Client: The target is a high-potential iron-sulfur protein from Pseudomonadota: MKPSRRIWLKNVAAGLAAAPWLARSAFAQAKASKEAMKYQDQPKDGQRCDTCTQFDPGAKPGAQGTCKVVDGPISPSGWCIAYVKKS

The starting antibody Fv, numbered sequentially along each chain, is: VH: EVQLQQSGTVLARPGASVKMSCEASGYTFTHHYMHWVKQRPGQGLEWIGAIDLSDGDTSYIQKFKGKAKLTAVTSTTSVYMELSSLTNEDSAVYYCTLTQGYNALAYWGQGTLVTVSA VL: EIVLTQSPVTLSVTPGDSVSLSCRASRDIQILLHWFQQTSHESPRLLIKYASILESGIPSRFSGSGSGTDFTLSINSVETEDFGMYFCQQNYRKLSTFGGGTKLEIK

Consultant: All structures and binding outcomes here are computer predictions, not measurements.

Client: H:D57 hydrogen-bonds to target S87, and L:Y50 rests against target M37 and V69. Is predicted binding worse or better with H:D57N and L:Y50R?

Consultant: Far worse, with no reliable pose. Arginine may suit that hydrophobic patch poorly, though losing the aspartate's charge could also matter.

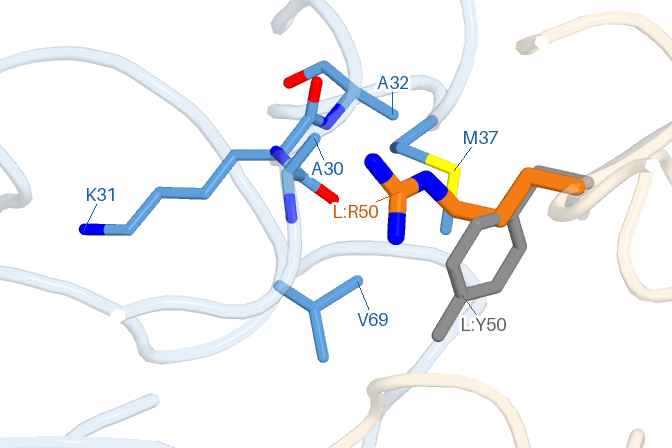
L:Y50R overlaid on the earlier pose near target M37 and V69, with the old side chain gray, the new orange and target residues blue. Throughout, dashed lines are the polar contacts of just the one model drawn; the text goes by what most predictions agree on, which may be fewer bonds.

Client: H:Y102 makes a backbone hydrogen bond to target Q54, while L:I31 grazes target A36, M37 and I81. Is H:Y102H with L:I31R a predicted improvement or regression?

Consultant: A regression, and the pose is uncertain. One edit shrinks a ring and the other puts charge beside nonpolar residues; either could be responsible.

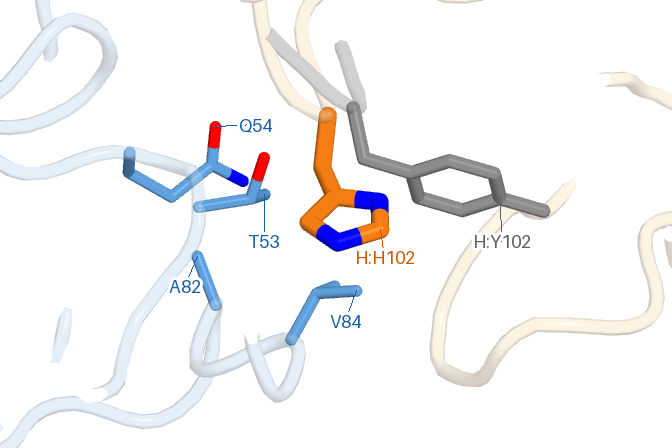
H:Y102H overlaid on the earlier pose near target Q54 and V84.

Client: H:Q100 touches target K68 and makes a backbone hydrogen bond to target Q29. L:Q30 contacts target I81, and framework L:K49 bonds to target A30's backbone. Do H:Q100Y, L:Q30M and L:K49R weaken or strengthen the modelled association?

Consultant: They strengthen it, making this mutant the incumbent. The pose shifts but those contacts survive, while H:Y100 adds packing against target Q29 and L:R49 against target A30. Broader side chains plausibly help, and methionine suits an isoleucine neighbor, but the credit is shared.

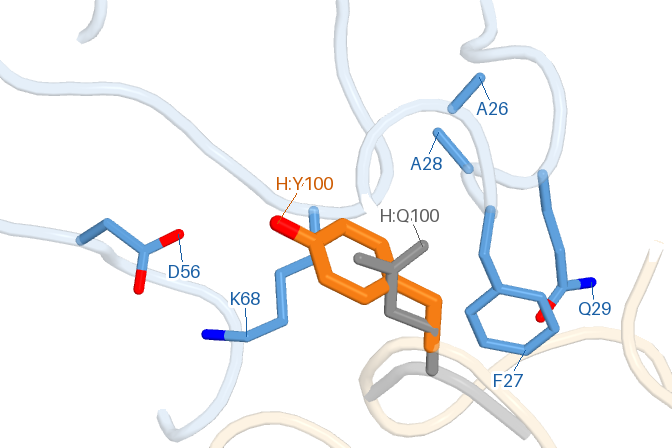
H:Q100Y with target Q29 and K68.

Client: H:T99 brushes target Q29, and L:R49 holds target A30. Do H:T99Q and L:R49I cost us predicted binding?

Consultant: Yes, a great deal, and no dependable pose emerges. Isoleucine cannot supply arginine's hydrogen bond, and glutamine may fit poorly in CDR-H3.

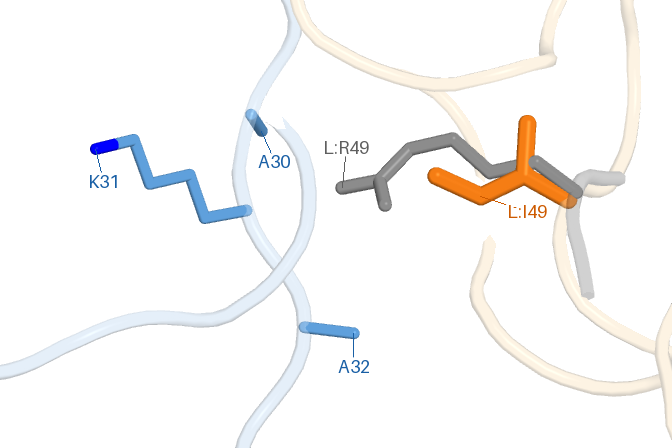
L:R49I overlaid on the earlier pose near target A30 and K31.

Client: H:Y107 lies against target F27 and Q29, L:Y50 against target M37 and V69, and L:R93 bonds to target Y83's backbone. How does the H:Y107G, L:Y50F, L:R93H mutant stack up?

Consultant: Far behind the incumbent in the predictions, with its placement unresolved. It gives up a ring, a hydroxyl and arginine's reach at once, so the cause is unclear.

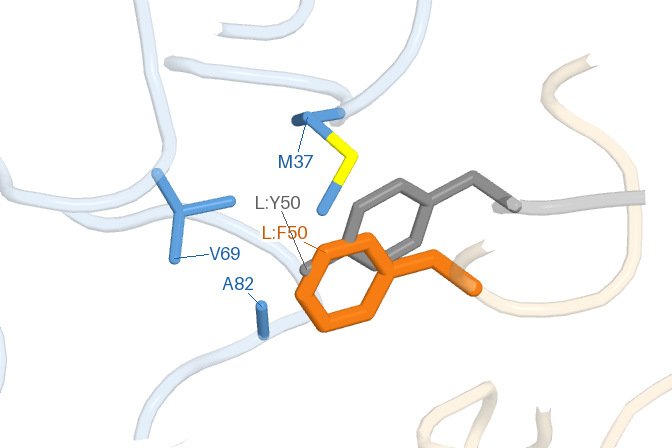
L:Y50F with target M37 and V69.

Client: H:H31 touches target K68, H:Y100 target Q29 and K68, and L:R49 target A30. Is predicted binding worse or better with H:H31N, H:Y100Q and L:R49K?

Consultant: Much worse, without a trustworthy pose. Undoing two earlier edits probably sacrifices their packing, although losing the histidine may contribute.

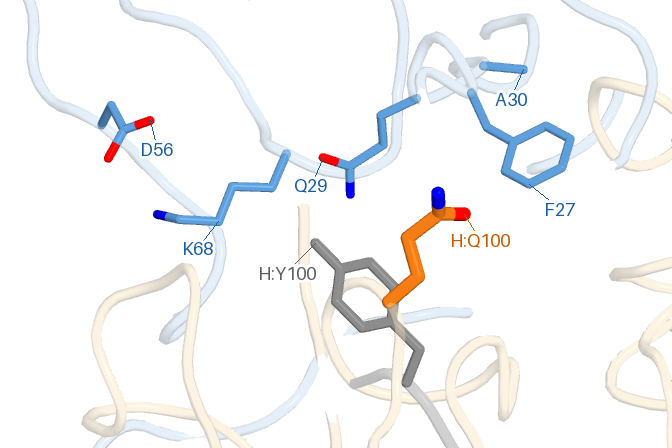
H:Y100Q with target Q29 and K68.

Client: H:D55, in CDR-H2, has no steady target contact. Is H:D55S a predicted improvement or regression?

Consultant: Neither; it performs about on par, and the incumbent stays. Serine finds no lasting partner either, so the charge seems dispensable in this design.

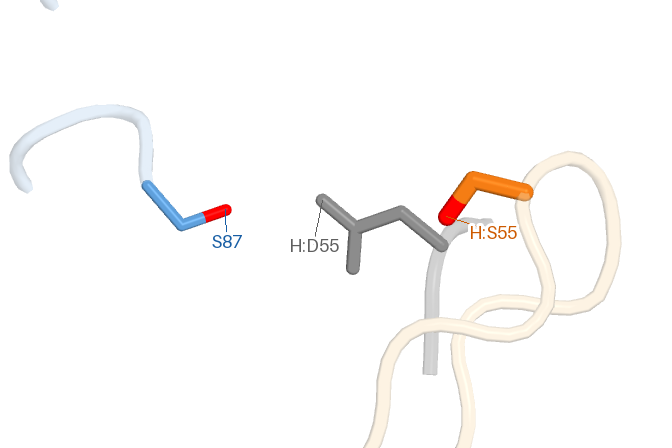
H:D55S with target S87.

Client: Back to H:T99 and its light touch on target Q29. Does H:T99S alone weaken or strengthen the modelled association?

Consultant: It weakens it greatly. Serine still brushes Q29, and H:N103 gains a bond to target K68's backbone while L:L32 meets target A82. However, H:D57 loses target S87 and H:Y102 loses target V84. Threonine's branched shape may brace CDR-H3, letting one methyl group influence distant contacts.

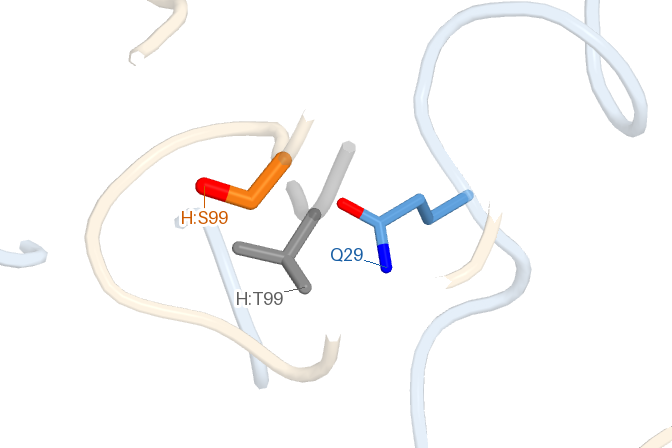
H:T99S with target Q29.

Client: H:T99 borders target Q29, L:L32 contacts target I81, and L:Y50 covers target M37 and V69. Do H:T99R, L:L32V and L:Y50S cost us predicted binding?

Consultant: Yes, heavily, leaving no credible pose. The smaller light-chain residues probably leave hydrophobic surface uncovered, and arginine may disturb CDR-H3.

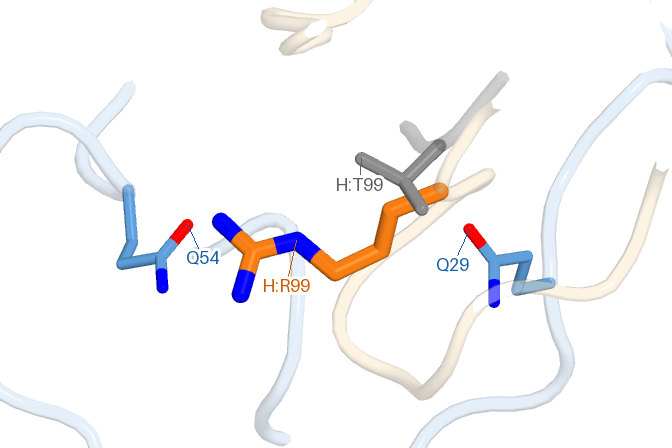
H:T99R overlaid on the earlier pose near target Q29 and Q54.

Client: H:F29, in CDR-H1, makes no lasting contact with the target. How does H:F29L stack up?

Consultant: It is predicted to be ahead, and becomes the incumbent. Leucine also stays off the target, so contacts don't explain the gain. Perhaps it changes how the loop settles.

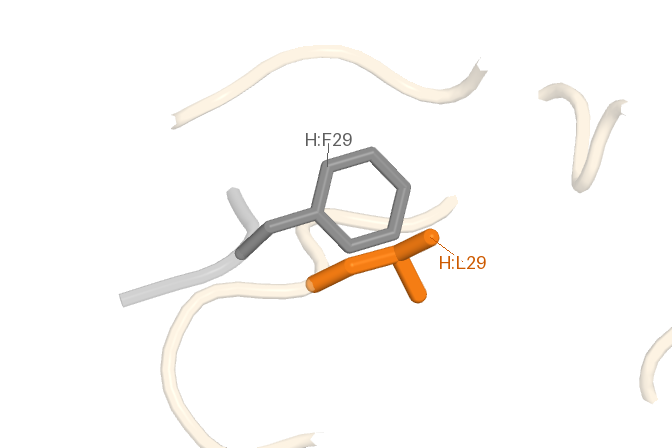
H:F29L, with no target residue close enough to draw.

Client: H:G101 skims target Q54 and K68, while H:Y102 bonds through its backbone to target Q54 and leans on target V84. Is predicted binding worse or better with H:G101N and H:Y102W?

Consultant: Far worse, and the pose is unreliable. Both edits add bulk where the loop may have little room.

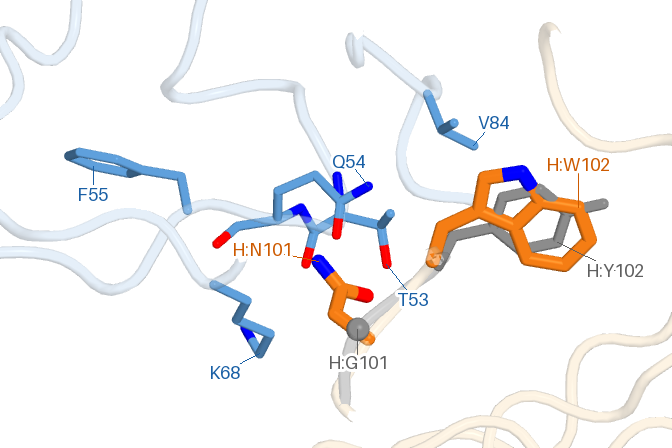
H:G101N and H:Y102W overlaid on the earlier pose near target Q54, K68 and V84.

Client: H:Y27 rests on target R24 and F27, H:D57 bonds to target S87, and H:L98 grazes target Q29. Is the H:Y27K, H:D57N, H:L98N mutant a predicted improvement or regression?

Consultant: A large regression. The pose moves, and none of the new residues holds the target. H:Y33 also loses target T53, while H:Y100 loses target A28 and its backbone bond to target Q29. Trading two hydrophobic side chains for polar ones may unsettle the loops, but no edit is isolated.

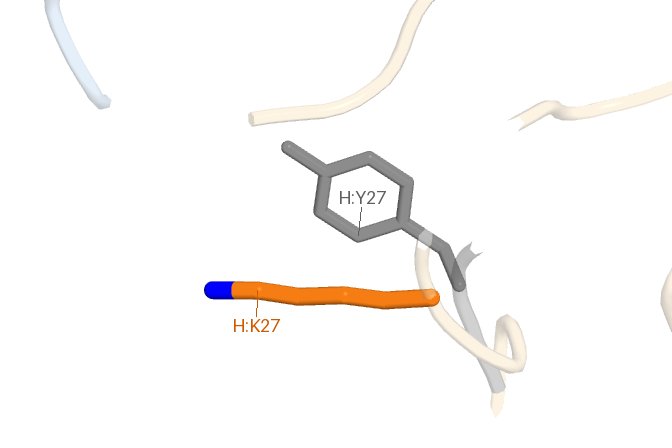
H:Y27K, with the old binder overlaid on the new pose and no target residue close enough to draw.

Client: H:T99 still only brushes target Q29. Does H:T99H weaken or strengthen the modelled association?

Consultant: It weakens it sharply, with no convincing pose. Smaller and larger replacements both fare badly alone, suggesting that the loop needs threonine's particular shape.

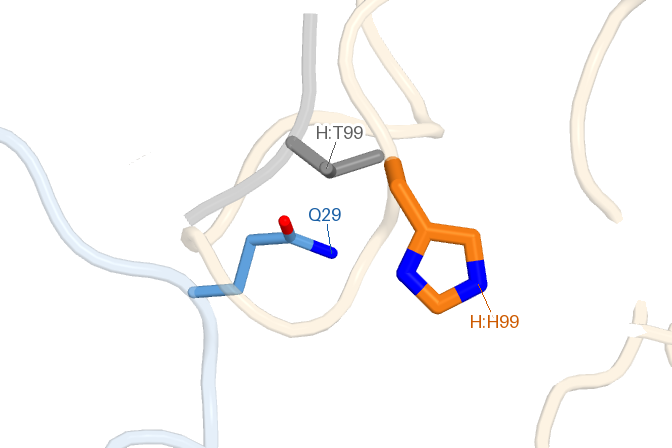
H:T99H overlaid on the earlier pose near target Q29.

Client: H:G101 just reaches target Q54 and K68. Does H:G101S by itself cost us predicted binding?

Consultant: Yes, a lot, and the placement becomes uncertain. Even a small side chain may crowd this spot or disfavor a backbone turn that glycine allows.

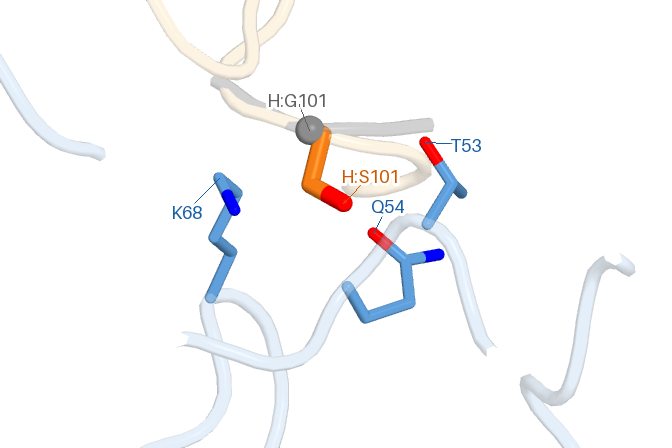
H:G101S overlaid on the earlier pose near target Q54 and K68.

Client: H:Y27 contacts target R24 and F27, and H:Y107 contacts target F27 and Q29. How does H:Y27L with H:Y107Q stack up?

Consultant: Ahead in the predictions, so both edits join the incumbent. H:L27 keeps only target F27, and H:Q107 has no steady partner. Fewer contacts hardly explain a gain, though removing two bulky rings might let this target segment settle better.

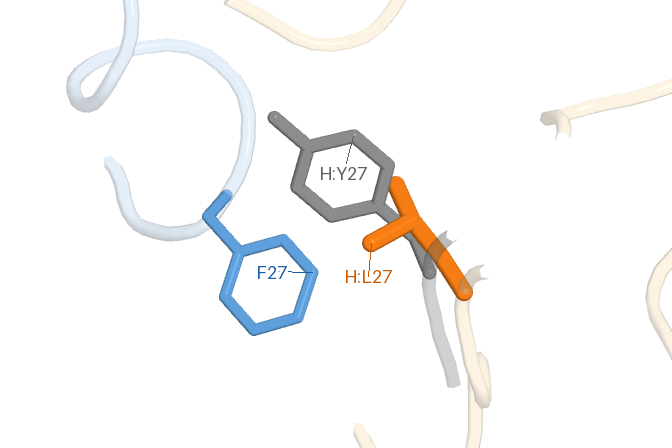
H:Y27L with target F27, the old binder overlaid on the new pose.

Client: H:G101 sits by target Q54 and K68, and H:A104 makes a backbone hydrogen bond to target Q29. L:R93 bonds to the backbones of target I81 and Y83 and lies against the latter. Is predicted binding worse or better with H:G101F, H:A104G and L:R93W?

Consultant: Far worse, with no dependable pose. Phenylalanine goes where even serine is poorly tolerated, glycine may loosen the loop, and tryptophan is unlikely to reproduce arginine's bonds.

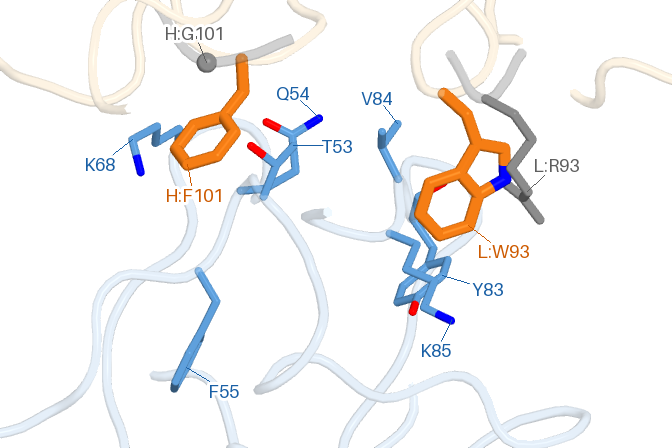
H:G101F and L:R93W overlaid on the earlier pose near target Q54, K68 and Y83.

Client: Which design comes out best?

Consultant: The one carrying H:Y27L, H:F29L, H:Q100Y, H:Y107Q, L:Q30M and L:K49R. It has a confidently modelled interface and is predicted to bind far better than the start: VH: EVQLQQSGTVLARPGASVKMSCEASGLTLTHHYMHWVKQRPGQGLEWIGAIDLSDGDTSYIQKFKGKAKLTAVTSTTSVYMELSSLTNEDSAVYYCTLTYGYNALAQWGQGTLVTVSA VL: EIVLTQSPVTLSVTPGDSVSLSCRASRDIMILLHWFQQTSHESPRLLIRYASILESGIPSRFSGSGSGTDFTLSINSVETEDFGMYFCQQNYRKLSTFGGGTKLEIK

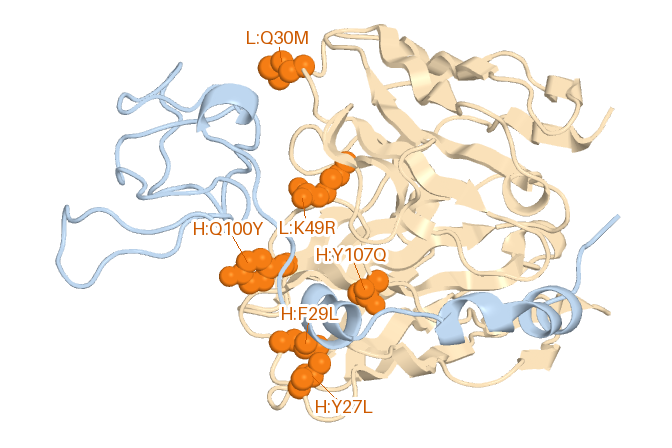
The final complex, with the target pale blue, the binder pale orange and changed side chains as orange spheres.

Client: What does this target want from a binder?

Consultant: The predictions favor a CDR-H3 that keeps its shape, with H:T99 and H:G101 intact, tyrosine at H:100 against target A28, Q29 and K68, and backbone bonds from H:Y100 and H:A104 to target Q29 and from H:Y102 to target Q54.

Nonpolar side chains cover the hydrophobic patches: H:V2 and H:L27 on target F27; L:M30, L:I31 and L:L32 on target I81; and L:Y50 on target M37 and V69. Long basic residues reach the target's backbone: L:R49 at A30, L:R93 at I81 and Y83, and L:K94 at K85.

Acidic CDR-H2 residues meet the target's tail. H:D57 bonds to target S87, and H:D52 and H:D55 form salt bridges with target K86 in the final model, although H:D55 seems dispensable earlier.

The clearest things to avoid are replacements at H:99 and H:101. Putting charge against the hydrophobic patches or shortening the arginines also looks unfavorable, though that evidence comes only from combined edits.